Engineer: The target is a sugar-binding domain-containing protein from Alphaproteobacteria.

Target sequence: MSSADLCQALRREPALERQFDMIRQARTIVFGLGGLGPESTIRFADIATDEEIDAYGEDGAKAVLICRFLDEEGNQITREFDKRMMGIELDELRAIPRRLCVAGGLSKLEAIRATLKGGYATHFVTDLETARALLKG

Starting minibinder: SVRDIFDNEEAVRELLRDALREAGIPPEDIEALVEAILAVSRRFGRRAVLLHFDPQGRIVGIHIIDLRRLR

Modelled complex:
């Protein structure tokens, strides 16, 4: 049984399905984001290999949020890893009316731009220097 | 840490709550945004920025929050 098959089976468990339904019905979500660089949290979460993550980068990924990958225009890049991920999808995220994104630092600027372009946040909290860069450049 | 940033953490939190209420943030979201602003402040300094977007992705609000002077 592959990890994707196990993930699908776990999604059908009544307790987990109730958890996902609660998230889908949430009126507010708080989330962060990261890039694909060597210090990105996704590389240390032990859920994807560096090779899998690099493949997203070669496809043009600039941001990771809720374990999903975005190109510079905020469009999702989908590969086999996405089938192994539990949790909501990006379209389900966007359906939540209040989406509070928190991220900071100039090193995340490309990832932040991609996330904002994709319309994933209704509110965004950052540091002044990063905000200045977002508004000027 | 929060202590390194502020002399009285609870007073700072209440000032943040007041600022967010004034910005029109719904009561149910205030505590989450307080924690987000404090997290940014711990890493990047005492000034945070809250951007608000319309459904078309355009900025409709900018709030600069100076955690030393929440007024």
């Amino acid at each position: 049984m592959s990890s994707a098959d196990l993930c699908q089976a776990l999604r059908r468990e009544p307790a987990l399905e109730r958890q996902f339904d609660m998230i889908r019905q949430a009126r507010t979500i708080v989330f962060g984001l990261g890039g694909l660089g060597p210090e990105s949290t996704i590389r240390f979460a032990d859920i994807a290999t560096d090779e899998e993550i690099d493949a997203y980068g070669e496809d043009g990924a600039k941001a990771v949020l809720i374990c999903r990958f975005l190109d510079e225009e905020g469009n999702q890049i989908t590969r086999e890893f996405d089938k192994r991920m539990m949790g909501i999808e990006l379209d389900e995220l966007r359906a939540i009316p209040r989406r509070l994104c928190v991220a900071g630092g100039l090193s995340k600027l490309e990832a932040i731009r991609a996330t904002l372009k994709g319309g994933y946040a209704t509110h965004f909290v950052t540091d002044l220097e990063t905000a200045r860069a977002l508004l000027k450049g | 840490s929060v202590r390194d940033i502020f002399d009285n953490e609870e007073a700072v939190r209440e000032l943040l709550r007041d600022a967010l209420r004034e910005a029109g943030i719904p009561p149910e979201d205030i505590e989450a945004l307080v924690e987000a602003i404090l997290a940014v402040s711990r890493r990047f300094g005492r000034r945070a920025v809250l951007l608000h977007f319309d459904p078309q992705g355009r900025i409709v609000g900018i709030h600069i929050i100076d955690l030393r002077r929440l007024r």

Analyst: Every structure and outcome discussed here is a computational prediction, not a measurement.

Engineer: The first trial is D7R, in binder helix 1, where Asp7 has no lasting contact with the target. Does reversing the charge matter?

Analyst: The design ranks about level with the parent sequence, meaning the best so far, which stays in place. Arg7 finds no steady partner either, which probably explains the indifference.

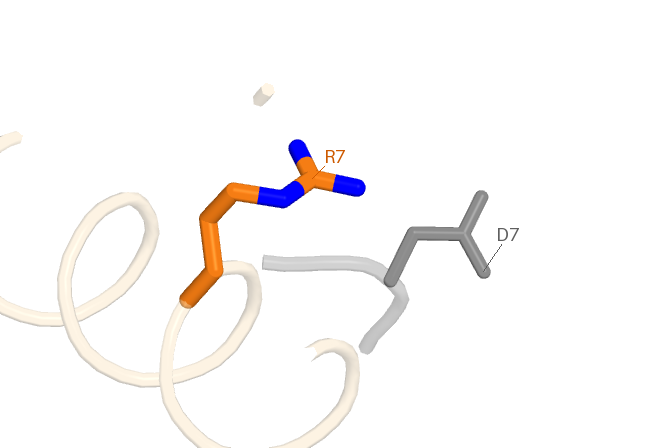
D7R, with the old side chain in gray overlaid on the new in orange; target residues, blue in close-ups, are too distant to appear. Throughout, dashed lines are the polar contacts of just the one model drawn; the text goes by what most predictions agree on, which may be fewer bonds.

Engineer: What about D29E/L51W? Binder Asp29 hydrogen-bonds to target Thr28 and forms a salt bridge with target Arg98, while binder Leu51 meets target Phe124 through both backbone and side chain.

Analyst: The pair ranks lower, and the binder cannot be placed reliably. The longer glutamate may misalign the polar contacts, or tryptophan may crowd the paired strands; their effects cannot be separated.

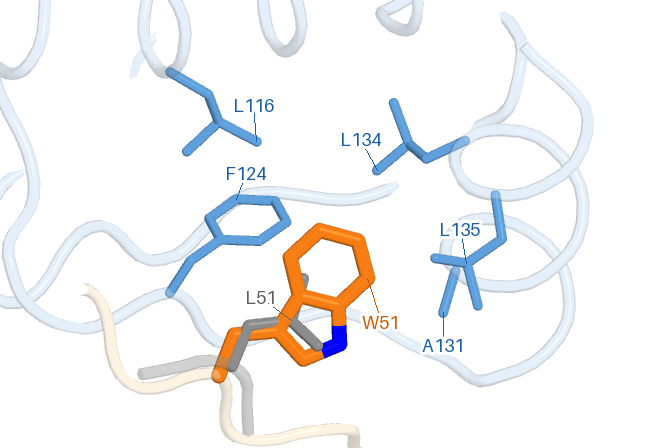
L51W with target Leu116, Phe124, Ala131, Leu134 and Leu135.

Engineer: F44T/F53Q replaces two binder rings. Phe44 lies against target Gly104, Gly105 and Asp127, and Phe53 against target Leu116, Thr122 and Phe124. What happens?

Analyst: This is expected to hurt, and no dependable binding arrangement emerges. Polar replacements plausibly bury less nonpolar surface, though either substitution could be responsible.

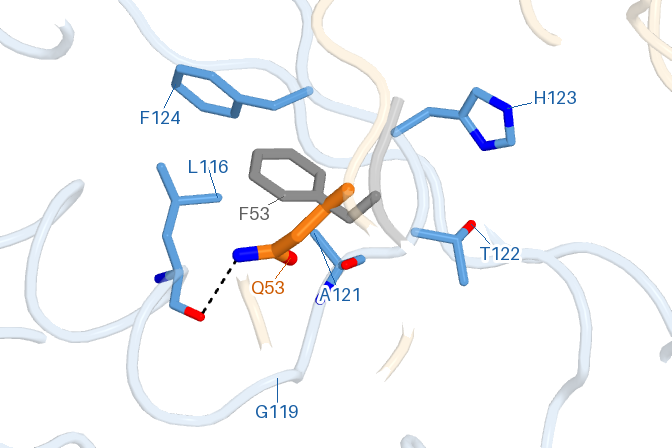
F53Q with target residues including Leu116, Thr122 and Phe124.

Engineer: And A36G, removing the methyl group that binder helix 2 rests on target Val102?

Analyst: The ranking hardly moves, so Ala36 stays. Glycine only grazes target Val102 and Val125, suggesting that the methyl contributes little.

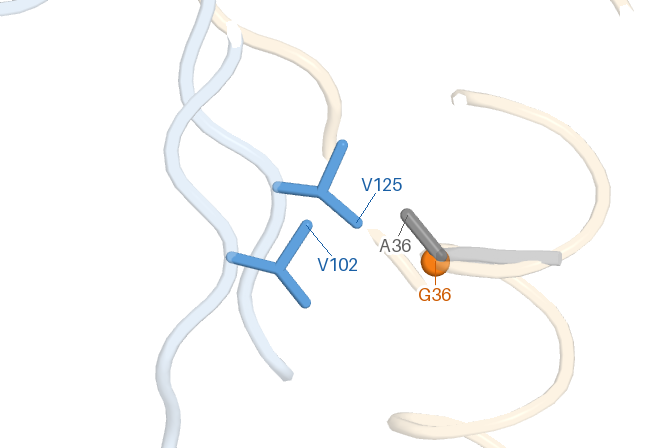
A36G beside target Val102 and Val125.

Engineer: F53Y adds a hydroxyl to the binder strand 1 ring that touches target Leu116, Thr122 and Phe124. How does it fare?

Analyst: About the same, and it is not adopted. Tyrosine loses the Phe124 contact but keeps the others, including a backbone hydrogen bond to Thr122. The retained ring apparently does enough.

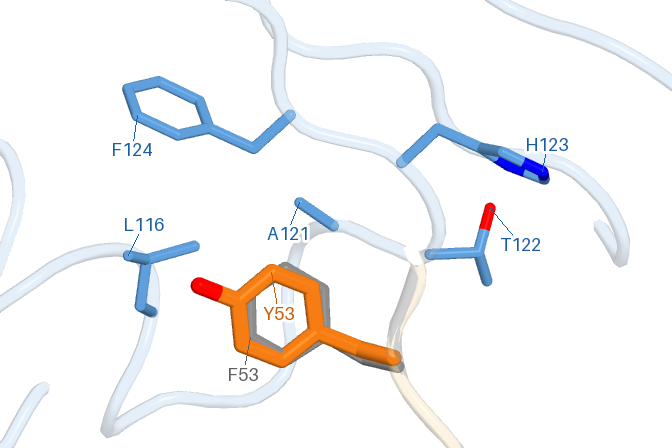
F53Y near target Leu116, Thr122 and Phe124.

Engineer: Next is L33F, in binder helix 2, where leucine sits against target Leu100.

Analyst: It ranks far higher and becomes the parent sequence. Phe33 reaches target His123 as well as Leu100. Elsewhere, binder Arg47 gains a backbone hydrogen bond with target Leu128, and binder Leu50 meets target Val125. The broad, flat ring likely fills space that leucine leaves open, helping the binder's strand settle too.

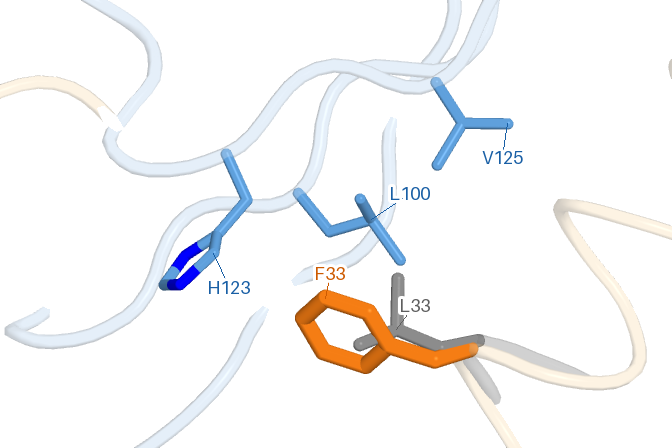
L33F with target Leu100, His123 and Val125.

Engineer: How about V49F/F53Y? Binder Val49 pairs its backbone with target Thr126 and touches target Leu128 and Ala131, while binder Phe53 still covers its patch around target Leu116.

Analyst: The design ranks far lower, with no trustworthy placement. Since F53Y alone is tolerated in the earlier parent sequence, suspicion falls on V49F, whose ring may be too large where the strands pair.

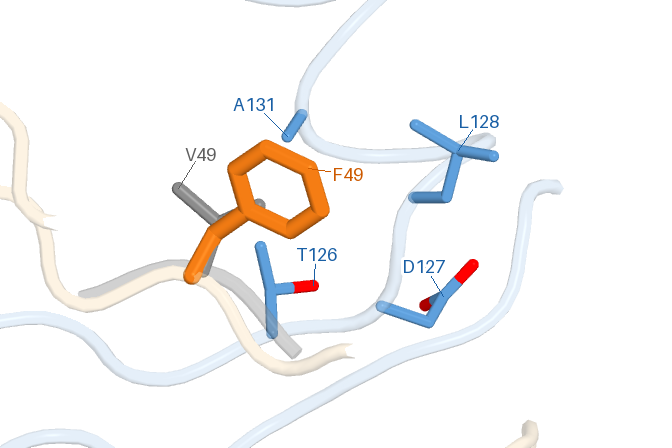
V49F with target Thr126, Asp127, Leu128 and Ala131.

Engineer: I37V trims a binder helix 2 side chain that contacts target Val125. What is the effect?

Analyst: It is expected to help and is carried forward. Valine touches the same residue, so the contacts do not explain the gain. Perhaps the smaller side chain fits more comfortably one turn from binder Phe33.

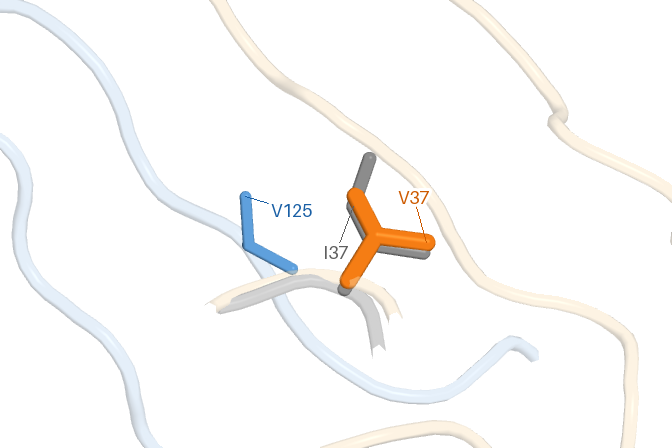
I37V next to target Val125.

Engineer: Now V40F/L51T. Binder Val40 lies across target Val125, Thr126 and Asp127, and binder Leu51 pairs with target Phe124.

Analyst: That ranks much lower, and the binder's position becomes uncertain. Phenylalanine might push the helix away, or threonine might give up useful hydrophobic packing. Neither is isolated here.

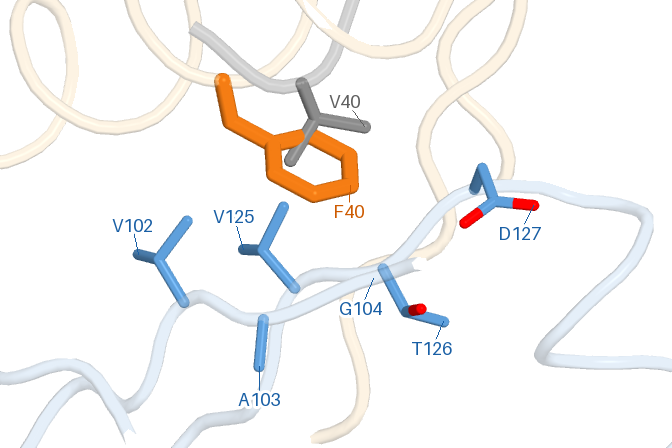
V40F among target residues including Val125, Thr126 and Asp127.

Engineer: What does F33Y/F44K do? Binder Phe33 contacts target Leu100 and His123, and binder Phe44 covers target Gly104, Gly105 and Asp127.

Analyst: It is expected to hurt badly. Tyr33 keeps its neighbors and adds a hydrogen bond to His123, while Lys44 touches only Asp127. Binder Val37 loses target Val125, and binder Arg47 loses its backbone bond to target Leu128. The hydroxyl could shift the helix, or lysine could suit its site poorly. An added hydrogen bond does not guarantee a better design.

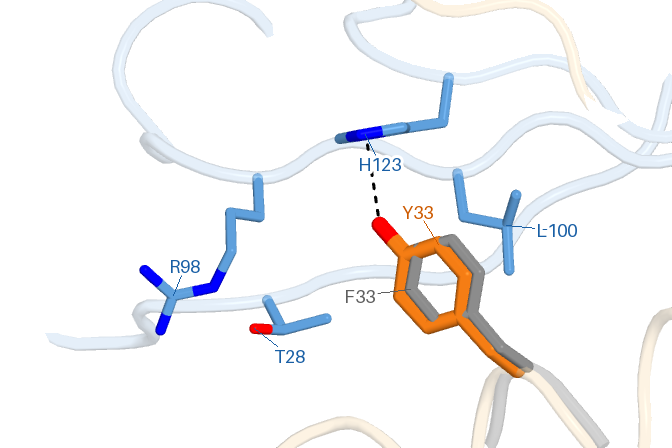
F33Y with target Thr28, Arg98, Leu100 and His123.

Engineer: V40I/V49I enlarges two binder valines, the first over target Val125 through Asp127, the second against target Leu128 and Ala131. Any difference?

Analyst: Essentially none, so the parent sequence stands. Ile40 also reaches target Val102 and Ala103, and Ile49 keeps valine's contacts, but the backbone bond from binder Arg47 disappears. Modest aliphatic growth seems tolerable, with gains and losses perhaps cancelling.

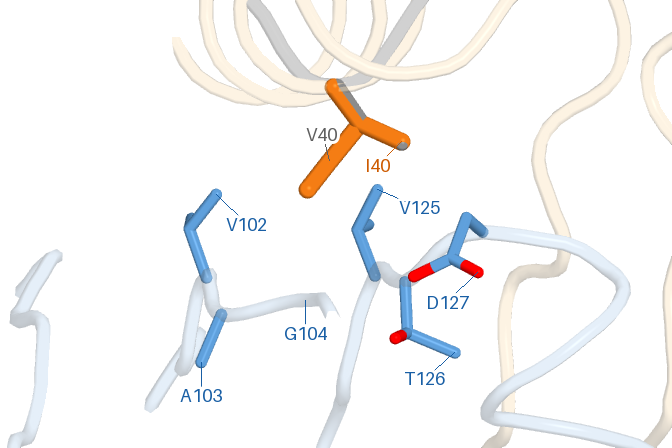
V40I with target Val102 through Gly104 and Val125 through Asp127.

Engineer: And F33M, replacing the binder ring on target Leu100 and His123 with a flexible chain?

Analyst: Methionine ranks far lower. It keeps those neighbors and reaches target Val125, as does binder Ala36. However, binder Val37 and Leu50 lose Val125, and binder Arg47 loses its backbone bond. With leucine also inferior here, the ring's shape probably matters beyond hydrophobicity alone.

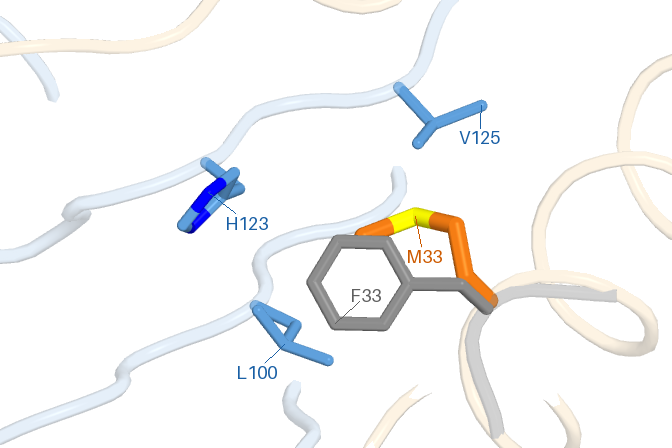
F33M alongside target Leu100, His123 and Val125.

Engineer: Take A32L/H63Y. Ala32, in binder helix 2, only brushes target Val30 and Leu100, and His63, in binder strand 2, has no consistent target contact.

Analyst: Together they rank higher, and both enter the parent sequence. Leu32 rests against Val30, while Tyr63 has no steady partner. Better hydrophobic packing from the longer leucine is a plausible reason, but the credit belongs to the pair.

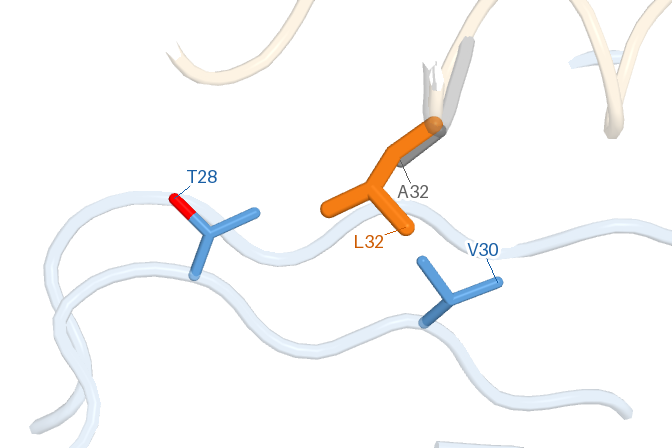
A32L near target Thr28 and Val30.

Engineer: F44N puts a small polar residue where the binder's ring covers target Gly104, Gly105 and Asp127. What follows?

Analyst: The ranking is roughly unchanged, and Phe44 is kept. Asparagine touches only Asp127, and binder Ala36 loses target Leu100 and Val102. Binder Arg43 is also no longer close to target Lys108, so reduced repulsion may offset the lost packing. The ring appears dispensable, which points toward F53Q and F33Y in the earlier pairs, although threonine and lysine may behave differently from asparagine.

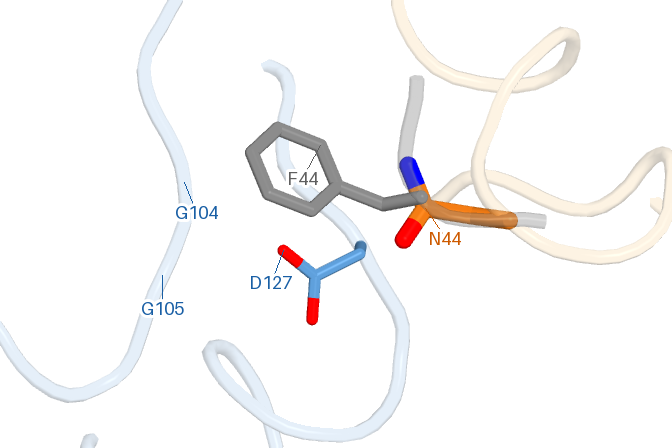
F44N with target Gly104, Gly105 and Asp127.

Engineer: What about R47Y? Arg47, in binder strand 1, leans on target Leu128 and bonds to its backbone, but sits near the similarly charged target Arg132.

Analyst: This substitution is expected to hurt. Tyrosine removes the like-charge pairing and still touches Leu128, yet the backbone bond goes, as does the contact between binder Ala36 and target Leu100. The ring may disturb the strand's seating by more than the charge relief is worth.

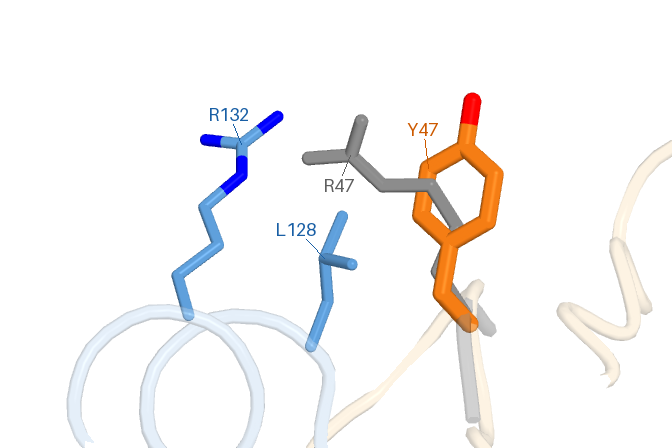
R47Y beside target Leu128 and Arg132.

Engineer: A36M lengthens the binder alanine facing target Leu100 and Val102. How does that rank?

Analyst: Far lower. Methionine adds target Val30, but binder Asp29 loses its packing against target Arg98, and binder Arg47 its backbone bond. Binder Arg43 also parts from target Lys108. Given that glycine is tolerated, a long side chain here probably wedges the helix out of position.

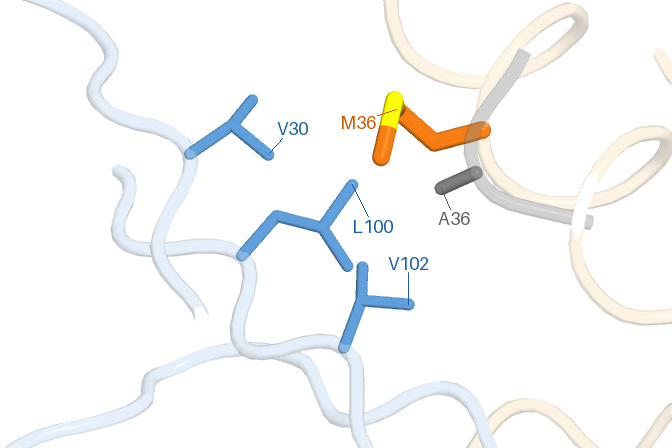
A36M with target Val30, Leu100 and Val102.

Engineer: And H52R, where the histidine in binder strand 1 touches target His123?

Analyst: It makes no appreciable difference and is not adopted. Arginine keeps that contact, though binder Ala36 loses target Leu100. The position does not seem to require histidine's ring.

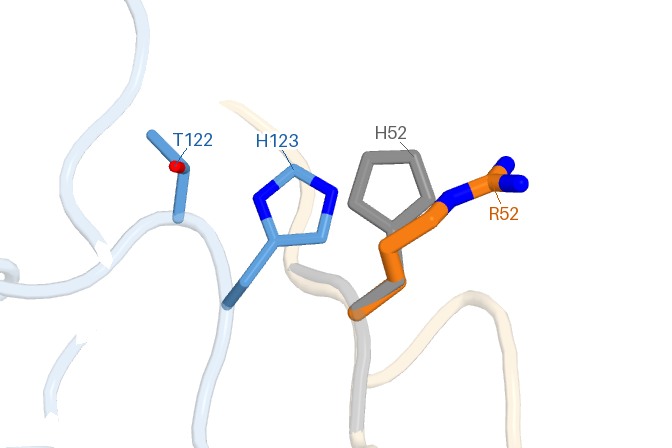
H52R near target Thr122 and His123.

Engineer: Which design is best overall?

Analyst: The one carrying A32L/L33F/I37V/H63Y ranks far higher than the start, and its interface is predicted with confidence.

Final sequence: SVRDIFDNEEAVRELLRDALREAGIPPEDIELFVEAVLAVSRRFGRRAVLLHFDPQGRIVGIYIIDLRRLR

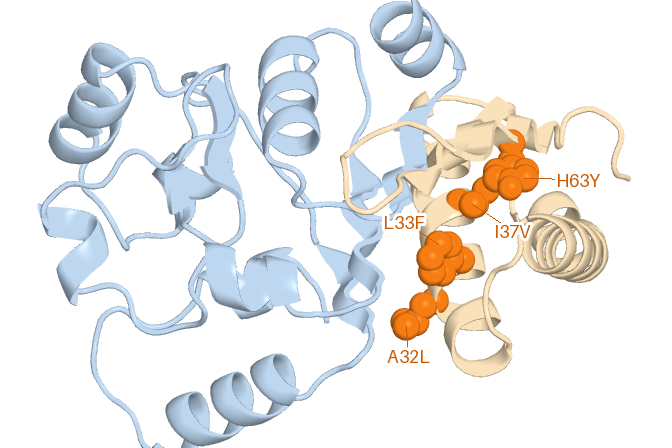
The final complex, with the target in pale blue, the binder in pale orange and the substituted side chains as orange spheres.

Engineer: So what does this target want from a binder?

Analyst: The predictions favor a paired strand beside a closely fitted helix. Binder residues 47, 49, 51 and 53 make backbone hydrogen bonds with target Leu128, Thr126, Phe124 and Thr122, respectively. The favored side chains are arginine over tyrosine at 47, valine or isoleucine at 49, probably leucine at 51, and an aromatic ring at 53.

On the binder helix, the clearest preference is phenylalanine at 33, against target Leu100 and His123. Around it, the predictions favor a tiny residue at 36, valine at 37, valine or isoleucine at 40, and possibly leucine at 32. Binder Asp29 supplies a salt bridge to target Arg98, while binder positions 7, 44 and 52 show some freedom.

The predictions argue against methionine at binder positions 33 and 36. Less certainly, because the evidence comes from paired substitutions, they also discourage large rings at 40, 49 and 51, tyrosine at 33, glutamate at 29, threonine at 51 and glutamine at 53. Side chains sized to keep helix and strand seated together appear to matter more than extra contacts.